The target is thioredoxin from Actinomycetes: MALKNVTDDSFDQDVLQSDKPVLVDFWAAWCGPCRQLAPSLEAIAAEHGDAIEIVKLNIDENPDTAAKYGVMSIPTMNVYKGGEVVQTIVGAKPKAALERELADHLG

The starting binder is a nanobody, numbered sequentially along its chain: QVQLVESGGGLVQAGGSLRLSCAASGITYNARYQAWYRQDPGKQRALVARIDSTGSTKYDDSVKGRFTISRDNAKNTVHLQMNSLKPEDTAVYYCNALSGSERRFYWGQGTQVTVSS

Backbone model:
């Protein structure tokens, strides 16, 4: 059960112009904590998809968006709403911790 | 603390060349890849060139054949050789590195390149 991949080219359409909040997971295949985070995000997406869209952006293949938004480390999650970053969560976290941090968007 | 310092920018006439250098300081510095980005006024930073730990490179299409990224392992320095410069190459150029072990990006302060016609 894989989250949608977005790209530098699709970011505006898929993320910035979305009519609901979008969480973007900045990741790379070689990043162990990024892979550990994925199941938590998949579970949140399955449970809360009406409230928030969750997508992934591979920073090796899509170098420009991480640079644009000043991403300093991976994994980093930015929540976009109305075309703007409204929240940044740095580092892998368990599902329950992520849900607490995202509470303003989940319901 | 890792610090990236760019040098080699300046003013040059169209058709000329510049060589940008980025020196890393910090005993724990070990880049998974190193890159040069450019920033135009009012725009976001964009990739110009990247070199990974295997020596594999990636270039923006607008600079292929004119720019060459390289790494000097002895000096822990990355270079951007910029040939056949055009006025549209005018921008601030930033050195960037990704540490795999820290999963962190590092950025330099930027160096201005100005190409006059």
């Amino acid at each position: 059960m894989a989250l949608k991949n977005v790209t530098d080219d699709s970011f505006d359409q898929d993320v910035l112009q979305s009519d609901k909040p979008v969480l973007v997971d900045f990741w790379a295949a070689w990043c162990g904590p990024c892979r550990q985070l994925a199941p938590s995000l998949e579970a949140i997406a399955a449970e809360h998809g009406d409230a928030i869209e969750i997508v992934k952006l591979n920073i090796d293949e899509n170098p420009d968006t991480a640079a644009k938004y000043g991403v300093m480390s991976i994994p980093t999650m930015n929540v976009y709403k109305g075309g703007e970053v409204v929240q940044t969560i740095v580092g892998a976290k368990p599902k329950a911790a992520l849900e607490r941090e995202l509470a303003d968007h989940l319901g | 603390q890792v610090q990236l310092v760019e040098s080699g920018g300046g003013l040059v006439q169209a058709g000329g060349s510049l060589r940008l250098s980025c020196a890393a300081s910090g005993i724990t510095y070990n880049a998974r890849y190193q890159a040069w980005y450019r920033q135009d006024p009012g725009k976001q930073r964009a990739l110009v060139a990247r070199i990974d730990s295997t020596g594999s490179t990636k270039y923006d299409d607008s600079v292929k054949g004119r720019f060459t990224i390289s790494r000097d392992n002895a000096k822990n320095t990355v270079h951007l050789q910029m040939n056949s410069l055009k006025p549209e190459d005018t921008a601030v150029y930033y050195c960037n590195a990704l540490s795999g072990s820290e999963r962190r990006f590092y950025w330099g302060q930027g160096t201005q390149v100005t190409v006059s016609s």

All structures and binding outcomes here are computed predictions, not measurements.

What happens when the binder carries valine in place of Arg32, in CDR1, and isoleucine in place of Arg50, in CDR2?

Result: Predicted binding is greatly reduced, so the starting design remains the parent, the basis for the next trial. Arg32 rests against target Trp30, and Arg50 hydrogen-bonds to the backbone of target Asp60, which an isoleucine side chain cannot do. The variant cannot be placed reliably, and neither substitution can be blamed alone.

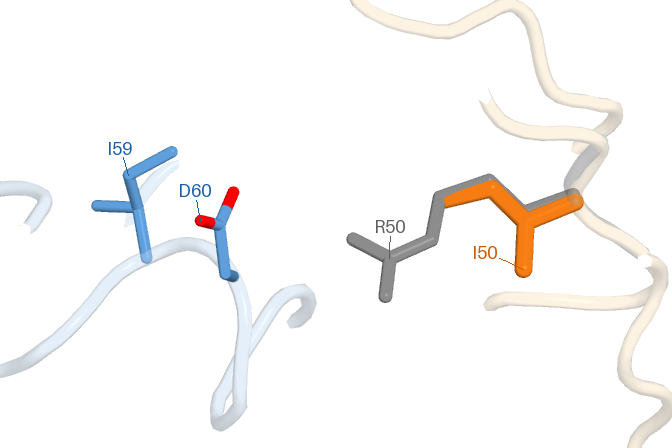
Isoleucine (orange) in place of Arg50 (gray) near target Ile59 and Asp60 (blue), with the variant overlaid on the parent's pose. Only one of the repeated predictions is pictured each time, with dashes for its possible hydrogen bonds; a bond that most other predictions lack is treated as absent in the text.

How does the binder fare with just tyrosine in place of Arg32?

Result: Predicted binding is sharply reduced, and the parent stays. An aromatic ring could in principle stack on target Trp30, but no dependable complex emerges. Tyrosine may be too bulky and rigid for the spot arginine occupies.

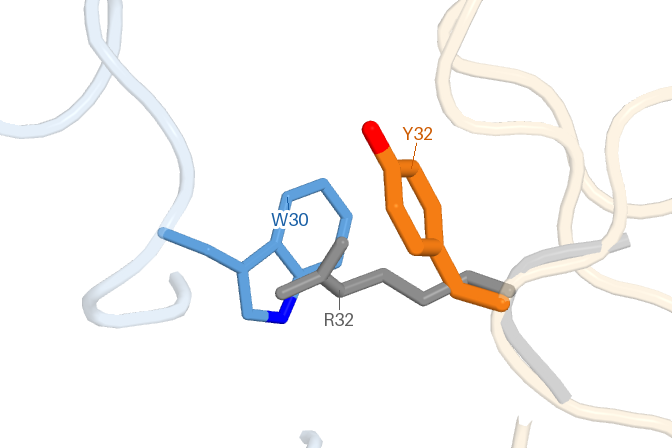
Tyrosine in place of Arg32 beside target Trp30, overlaid on the parent's pose.

In the binder's CDR3, what is the effect of histidine in place of Arg104?

Result: The substitution is dropped, with predicted binding much reduced. Arg104 only grazes target Met72 and Ser73, yet the variant finds no clear binding position. Such light contacts do not explain the loss.

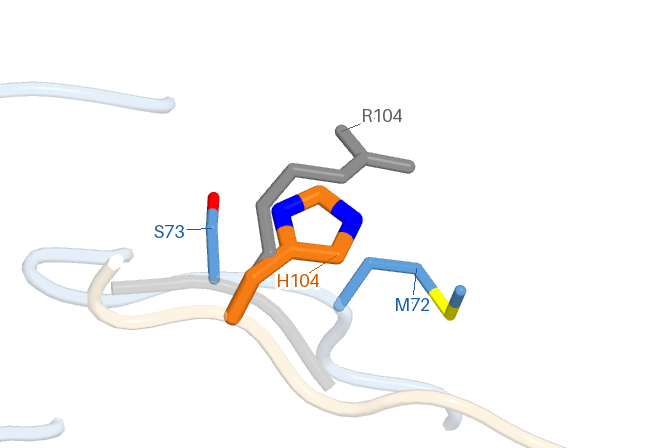
Histidine in place of Arg104, near target Met72 and Ser73.

What if the binder has lysine in place of Arg50 and tyrosine in place of Arg104?

Result: Predicted binding is strongly reduced, and neither is kept. Lysine preserves the charge but may not reproduce arginine's hydrogen bond to the backbone of target Asp60. Still, the modelled complex is unreliable, and losing Arg104 could be enough, as the previous trial suggests.

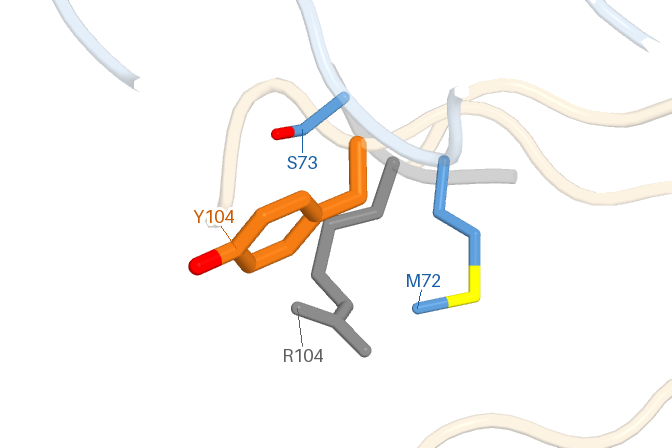
Tyrosine in place of Arg104, near target Met72 and Ser73.

What does tyrosine in place of Arg103 do in the binder's CDR3?

Result: Predicted binding is improved, and this variant becomes the parent. Like arginine, tyrosine lies against target Cys31, Pro33 and Ile74 and pairs backbone to backbone with Ile74. It gives up a second hydrogen bond to Ile74 but reaches target Trp30, and its ring probably suits this largely nonpolar patch better than a charged chain. Elsewhere, binder Tyr33 gains packing and a hydrogen bond with target Asp60.

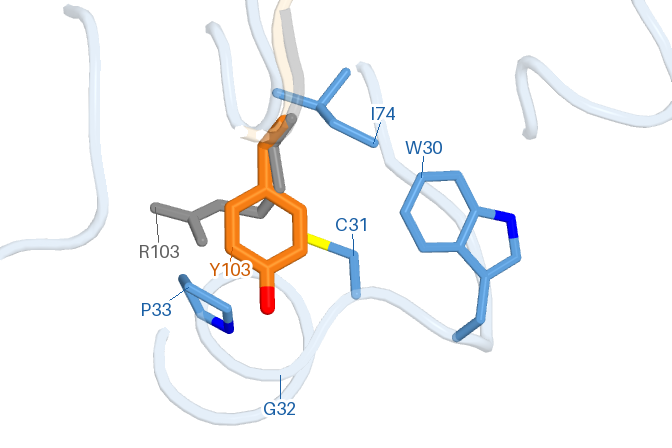
Tyrosine in place of Arg103, with target Trp30, Cys31, Pro33 and Ile74.

How does this parent respond to valine in place of Arg32 and leucine in place of Tyr103?

Result: With predicted binding greatly reduced, the pair is discarded. Both original side chains touch target Trp30, and smaller replacements might leave it poorly covered, though there is no trustworthy structure to check.

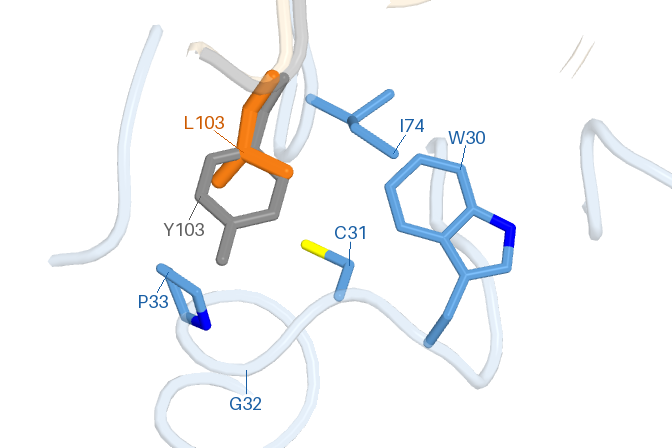
Leucine in place of Tyr103, with target Trp30, Cys31, Pro33 and Ile74.

What follows from phenylalanine in place of Arg32 and arginine in place of Tyr33, neighbours in CDR1?

Result: Predicted binding is reduced by a wide margin, and the parent stands. Arg32 contacts target Trp30, while Tyr33 hydrogen-bonds to target Asp60. A ring near tryptophan and a positive charge near aspartate sound compatible, but no convincing complex supports either pairing.

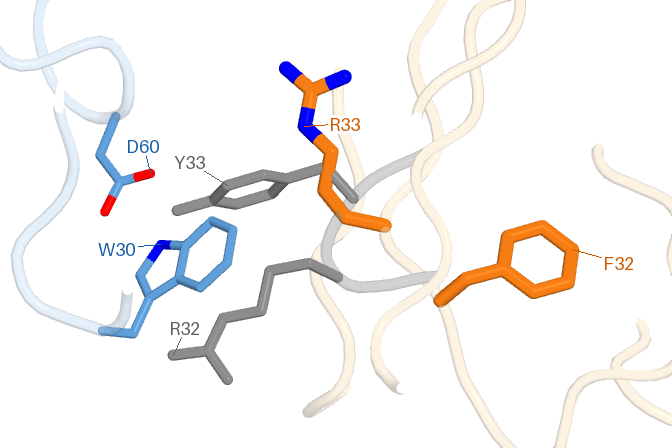
Phenylalanine in place of Arg32 and arginine in place of Tyr33, overlaid on the parent's pose near target Trp30 and Asp60.

What about a binder with histidine in place of Arg32 and, in CDR3, threonine in place of Ser101?

Result: Predicted binding is improved, and both substitutions pass into the new parent. His32 keeps the packing against target Trp30 and adds a hydrogen bond to it, something a compact polar ring is well suited to do. Neither serine nor threonine at 101 holds a lasting contact, so histidine seems the likelier cause, although the trial does not separate them.

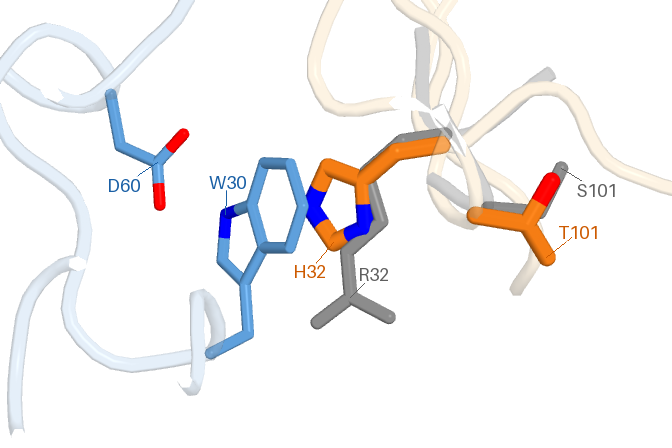
Histidine in place of Arg32 and threonine in place of Ser101, with target Trp30 and Asp60.

What changes with isoleucine in place of the binder's His32?

Result: Predicted binding is heavily reduced, so histidine stays. Isoleucine still touches target Trp30 but cannot hydrogen-bond to it. Across the interface, binder Tyr37 and Leu47 lose hydrogen bonds to target Pro63 and Asp64, and binder Trp107 leaves target Ala67. Binder Tyr33 now meets Trp30 and binder Arg50 forms a salt bridge with target Asp60, but binder Asp52 also comes near that like charge. Nonpolar contact alone appears insufficient at position 32.

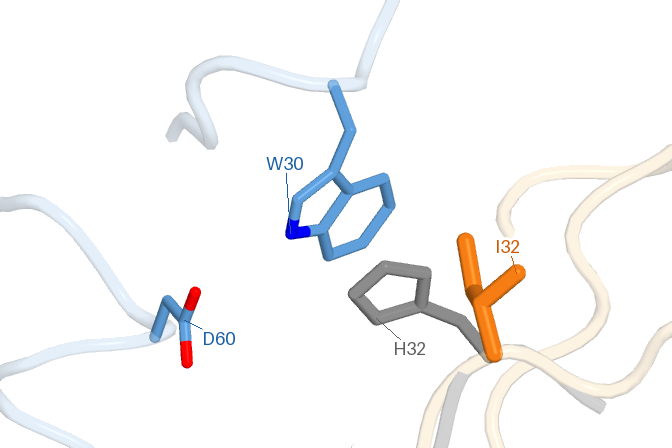
Isoleucine in place of His32, with target Trp30 and Asp60.

In CDR2, what comes of phenylalanine in place of Asp52 and aspartate in place of Lys58?

Result: The pair is carried forward, since predicted binding is improved. Asp52 has no stable contact in the parent, whereas Phe52 brushes target Asp60. Lys58 skims target Asp60 and Glu61, a touch that Asp58 gives up. Meanwhile, binder His32 gains packing and a hydrogen bond with Asp60. Removing the charge at 52 may help this acidic target loop settle against the binder, but neither substitution is tested alone.

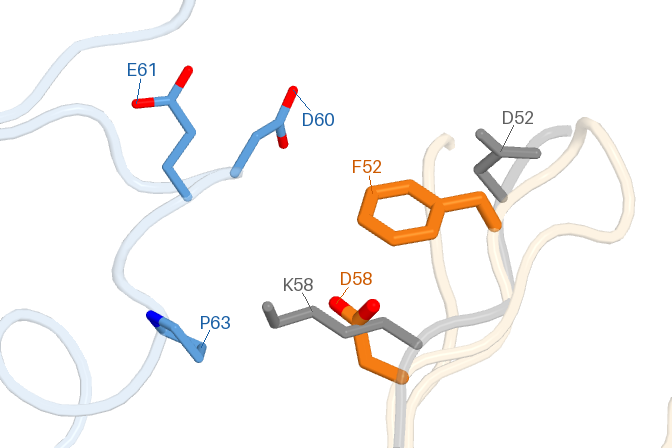
Phenylalanine in place of Asp52 and aspartate in place of Lys58, with target Asp60, Glu61 and Pro63.

What happens with alanine in place of Gly100 and leucine in place of Glu102, both in CDR3?

Result: Predicted binding is essentially unchanged, and the parent is retained. Position 100 only grazes target Trp30 either way, and position 102 has no persistent partner, so the added nonpolar surface seems to go unused.

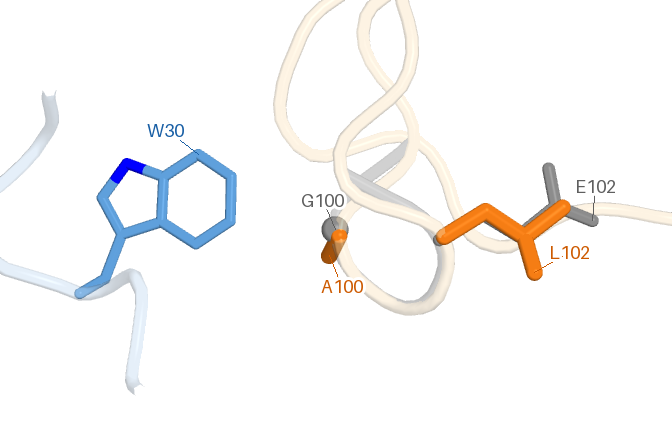
Alanine in place of Gly100 and leucine in place of Glu102, with target Trp30.

How does CDR3 take to valine in place of Leu98 and phenylalanine in place of Tyr103?

Result: Predicted binding is greatly reduced, and both are set aside. Val98 still meets target Trp30, and Phe103 keeps all of tyrosine's partners. Binder Phe105 gains contact with target Ile74, while binder His32 stops packing against target Asp60. The shorter chain or the missing hydroxyl may matter, but the contacts hardly explain so large a loss.

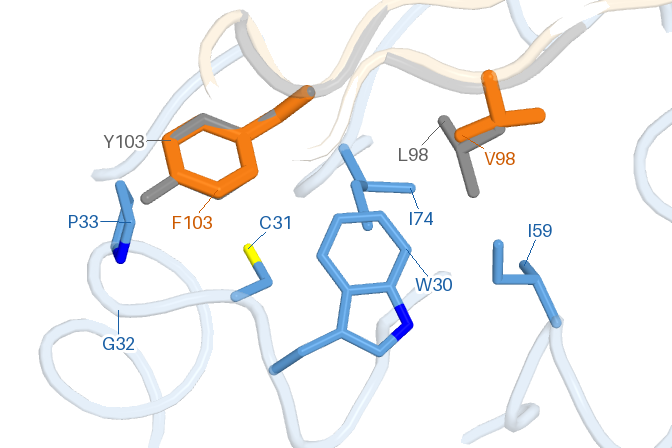
Valine in place of Leu98 and phenylalanine in place of Tyr103, with target Trp30, Cys31, Pro33, Ile59 and Ile74.

What if the binder takes phenylalanine in place of Tyr33 and, in CDR3, threonine in place of Ser99?

Result: This leaves predicted binding about unchanged, and the parent continues. In this parent, Tyr33 only brushes target Ile59 and Asp60, as does phenylalanine, so its hydroxyl appears dispensable. Serine and threonine at 99 both sit at the fringe of target Trp30.

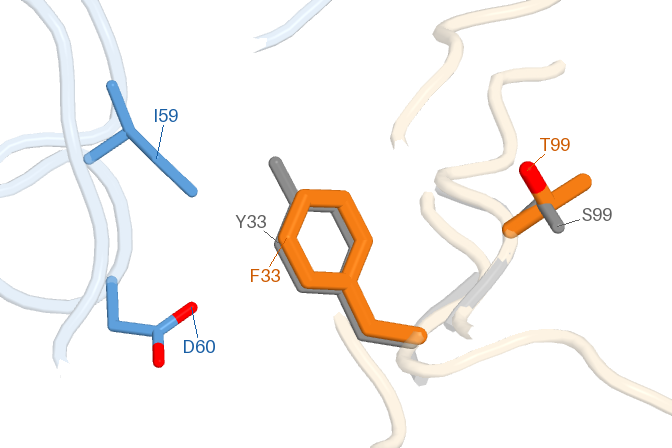
Phenylalanine in place of Tyr33 and threonine in place of Ser99, with target Ile59 and Asp60.

Where do valine in place of His32 and tryptophan in place of Tyr103 leave the binder?

Result: Predicted binding is sharply reduced, and neither is adopted. Trp103 keeps tyrosine's contacts, but Val32 retains only packing against target Trp30, losing both of histidine's hydrogen bonds. The binder shifts: its Tyr37 leaves target Pro63 and Ala67, and its Gln44 moves from target Lys68 to Asp64. Binder Tyr33 reaches Trp30 and binder Arg50 forms a salt bridge with target Asp60, apparently without compensating. The resemblance to the Ile32 variant points toward position 32, though tryptophan's bulk may contribute.

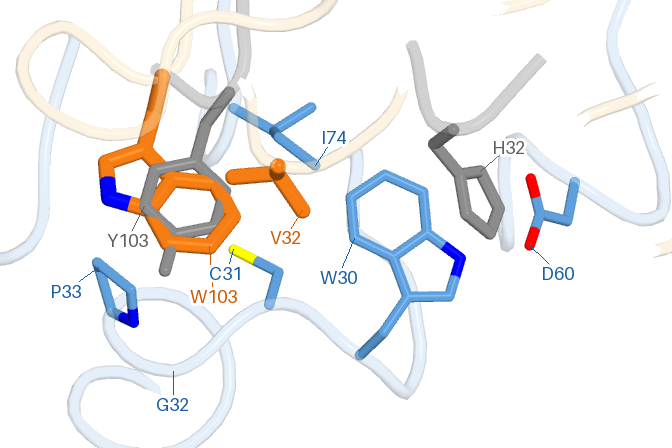
Valine in place of His32 and tryptophan in place of Tyr103, with target Trp30, Cys31, Pro33, Asp60 and Ile74.

What is the effect of tyrosine in place of Ser99 and alanine in place of Phe105 in CDR3?

Result: The parent holds, as predicted binding is much reduced. Ser99 scarcely reaches target Trp30, but Phe105 nestles against target Ile59, Val71, Met72 and Ser73. No reliable complex is found. Alanine probably leaves that mostly hydrophobic patch bare, although crowding by Tyr99 is also possible.

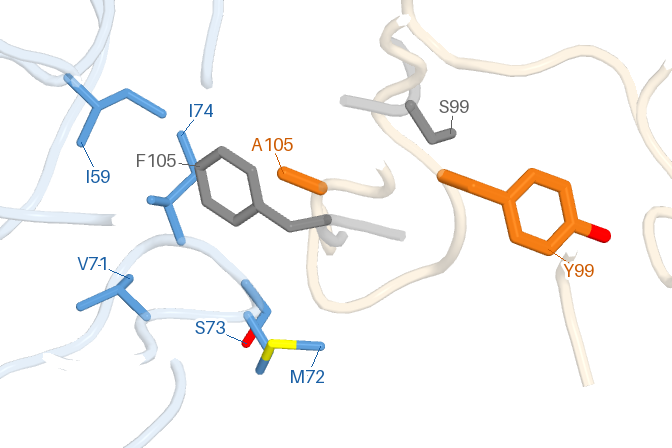
Tyrosine in place of Ser99 and alanine in place of Phe105, with target Ile59, Val71, Met72 and Ser73.

And what of leucine in place of Gly100 with methionine in place of Tyr103, in the same binder loop?

Result: Predicted binding is strongly reduced, and the pair is dropped. Flexible methionine may not replace tyrosine's flat face against target Trp30, Cys31, Pro33 and Ile74, and leucine may strain the loop where glycine fits. Without a credible structure, both remain guesses.

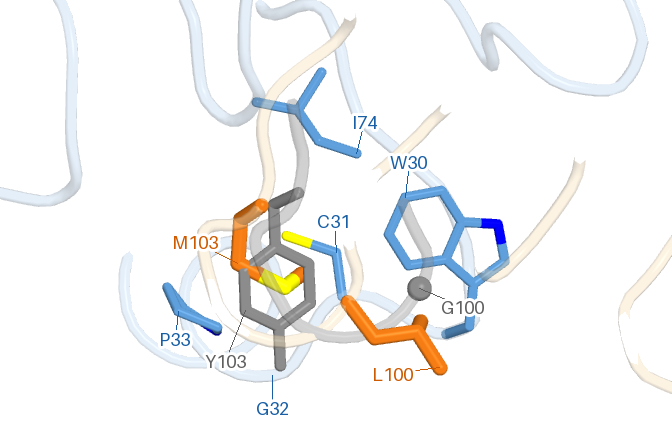
Leucine in place of Gly100 and methionine in place of Tyr103, with target Trp30, Cys31, Pro33 and Ile74.

How does the binder behave with phenylalanine in place of His32 and tyrosine in place of Arg50?

Result: Predicted binding is severely reduced, leaving the parent as it is. Phenylalanine cannot supply histidine's hydrogen bonds to target Trp30 and Asp60. Arg50 bonds to the backbone of target Ile59 and Asp60 while leaning on Pro63, an arrangement tyrosine is unlikely to copy. The variant's placement is uncertain, and either substitution could be responsible.

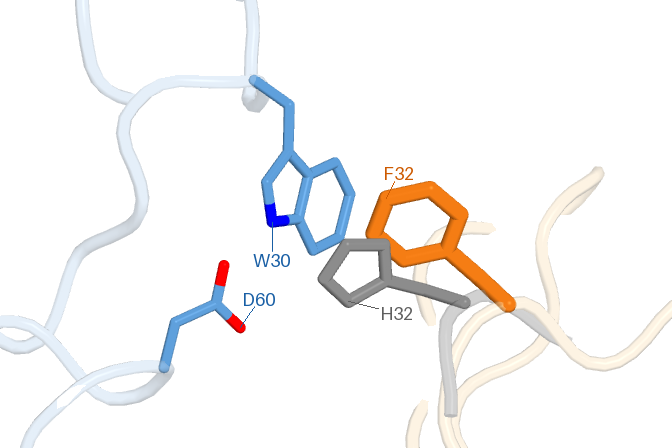
Phenylalanine in place of His32 near target Trp30 and Asp60, overlaid on the parent's pose.

What does isoleucine in place of the binder's Phe105 do by itself?

Result: Predicted binding is greatly reduced, so phenylalanine stays. Isoleucine keeps contact with target Ile59, Val71 and Met72, including the backbone hydrogen bond to Met72. It loses target Ser73, however, and binder His32 no longer packs against target Asp60. This patch seems to need the breadth of a ring as well as hydrophobicity.

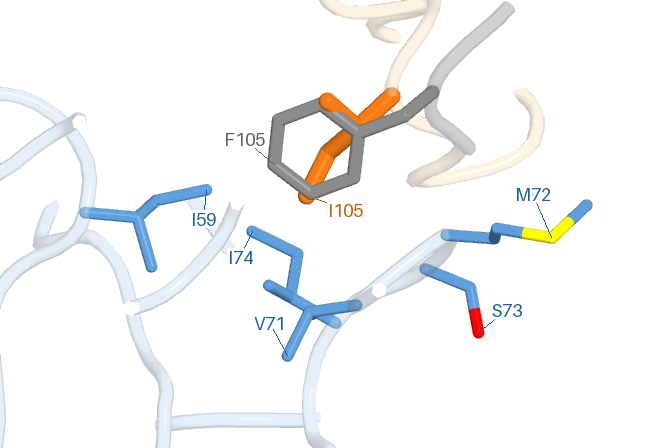
Isoleucine in place of Phe105, with target Ile59, Val71, Met72 and Ser73.

The best design overall carries His32, Phe52, Asp58, Thr101 and Tyr103. Its predicted binding is greatly improved over the start, and its interface is modelled with confidence.

Its sequence is: QVQLVESGGGLVQAGGSLRLSCAASGITYNAHYQAWYRQDPGKQRALVARIFSTGSTDYDDSVKGRFTISRDNAKNTVHLQMNSLKPEDTAVYYCNALSGTEYRFYWGQGTQVTVSS

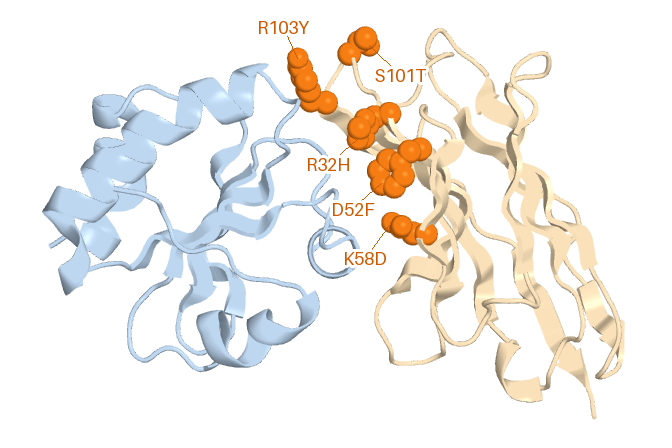
The final complex, with the target pale blue, the binder pale orange and the side chains that differ from the start as orange spheres.

So what does this thioredoxin want from a binder? The predictions favor surrounding target Trp30 with binder His32, Leu98 and Tyr103. At 32 they favor a compact polar ring that hydrogen-bonds to target Trp30 and Asp60, and at 103 a tyrosine that also covers target Cys31, Pro33 and Ile74. At 105 they favor phenylalanine spread over target Ile59, Val71, Met72 and Ser73. The backbones of binder residues 103 and 105 pair with target Ile74 and Met72. Binder Arg50 supplies hydrogen bonds to the target backbone at Ile59 and Asp60, while framework residues Tyr37, Gln44, Leu47 and Trp107, never varied here, meet target Pro63, Asp64, Ala67, Lys68 and Met72.

The predictions disfavor aliphatic or larger aromatic side chains at binder position 32, smaller ones at 105, and replacing Arg104 despite its slight contact. They also argue against replacing Arg50, Leu98 or Tyr103, and for keeping Phe52 with Asp58, although that evidence comes only from paired substitutions. Conservative changes at binder positions 33, 99 and 100, and leucine at 102, appear tolerated but bring no predicted gain.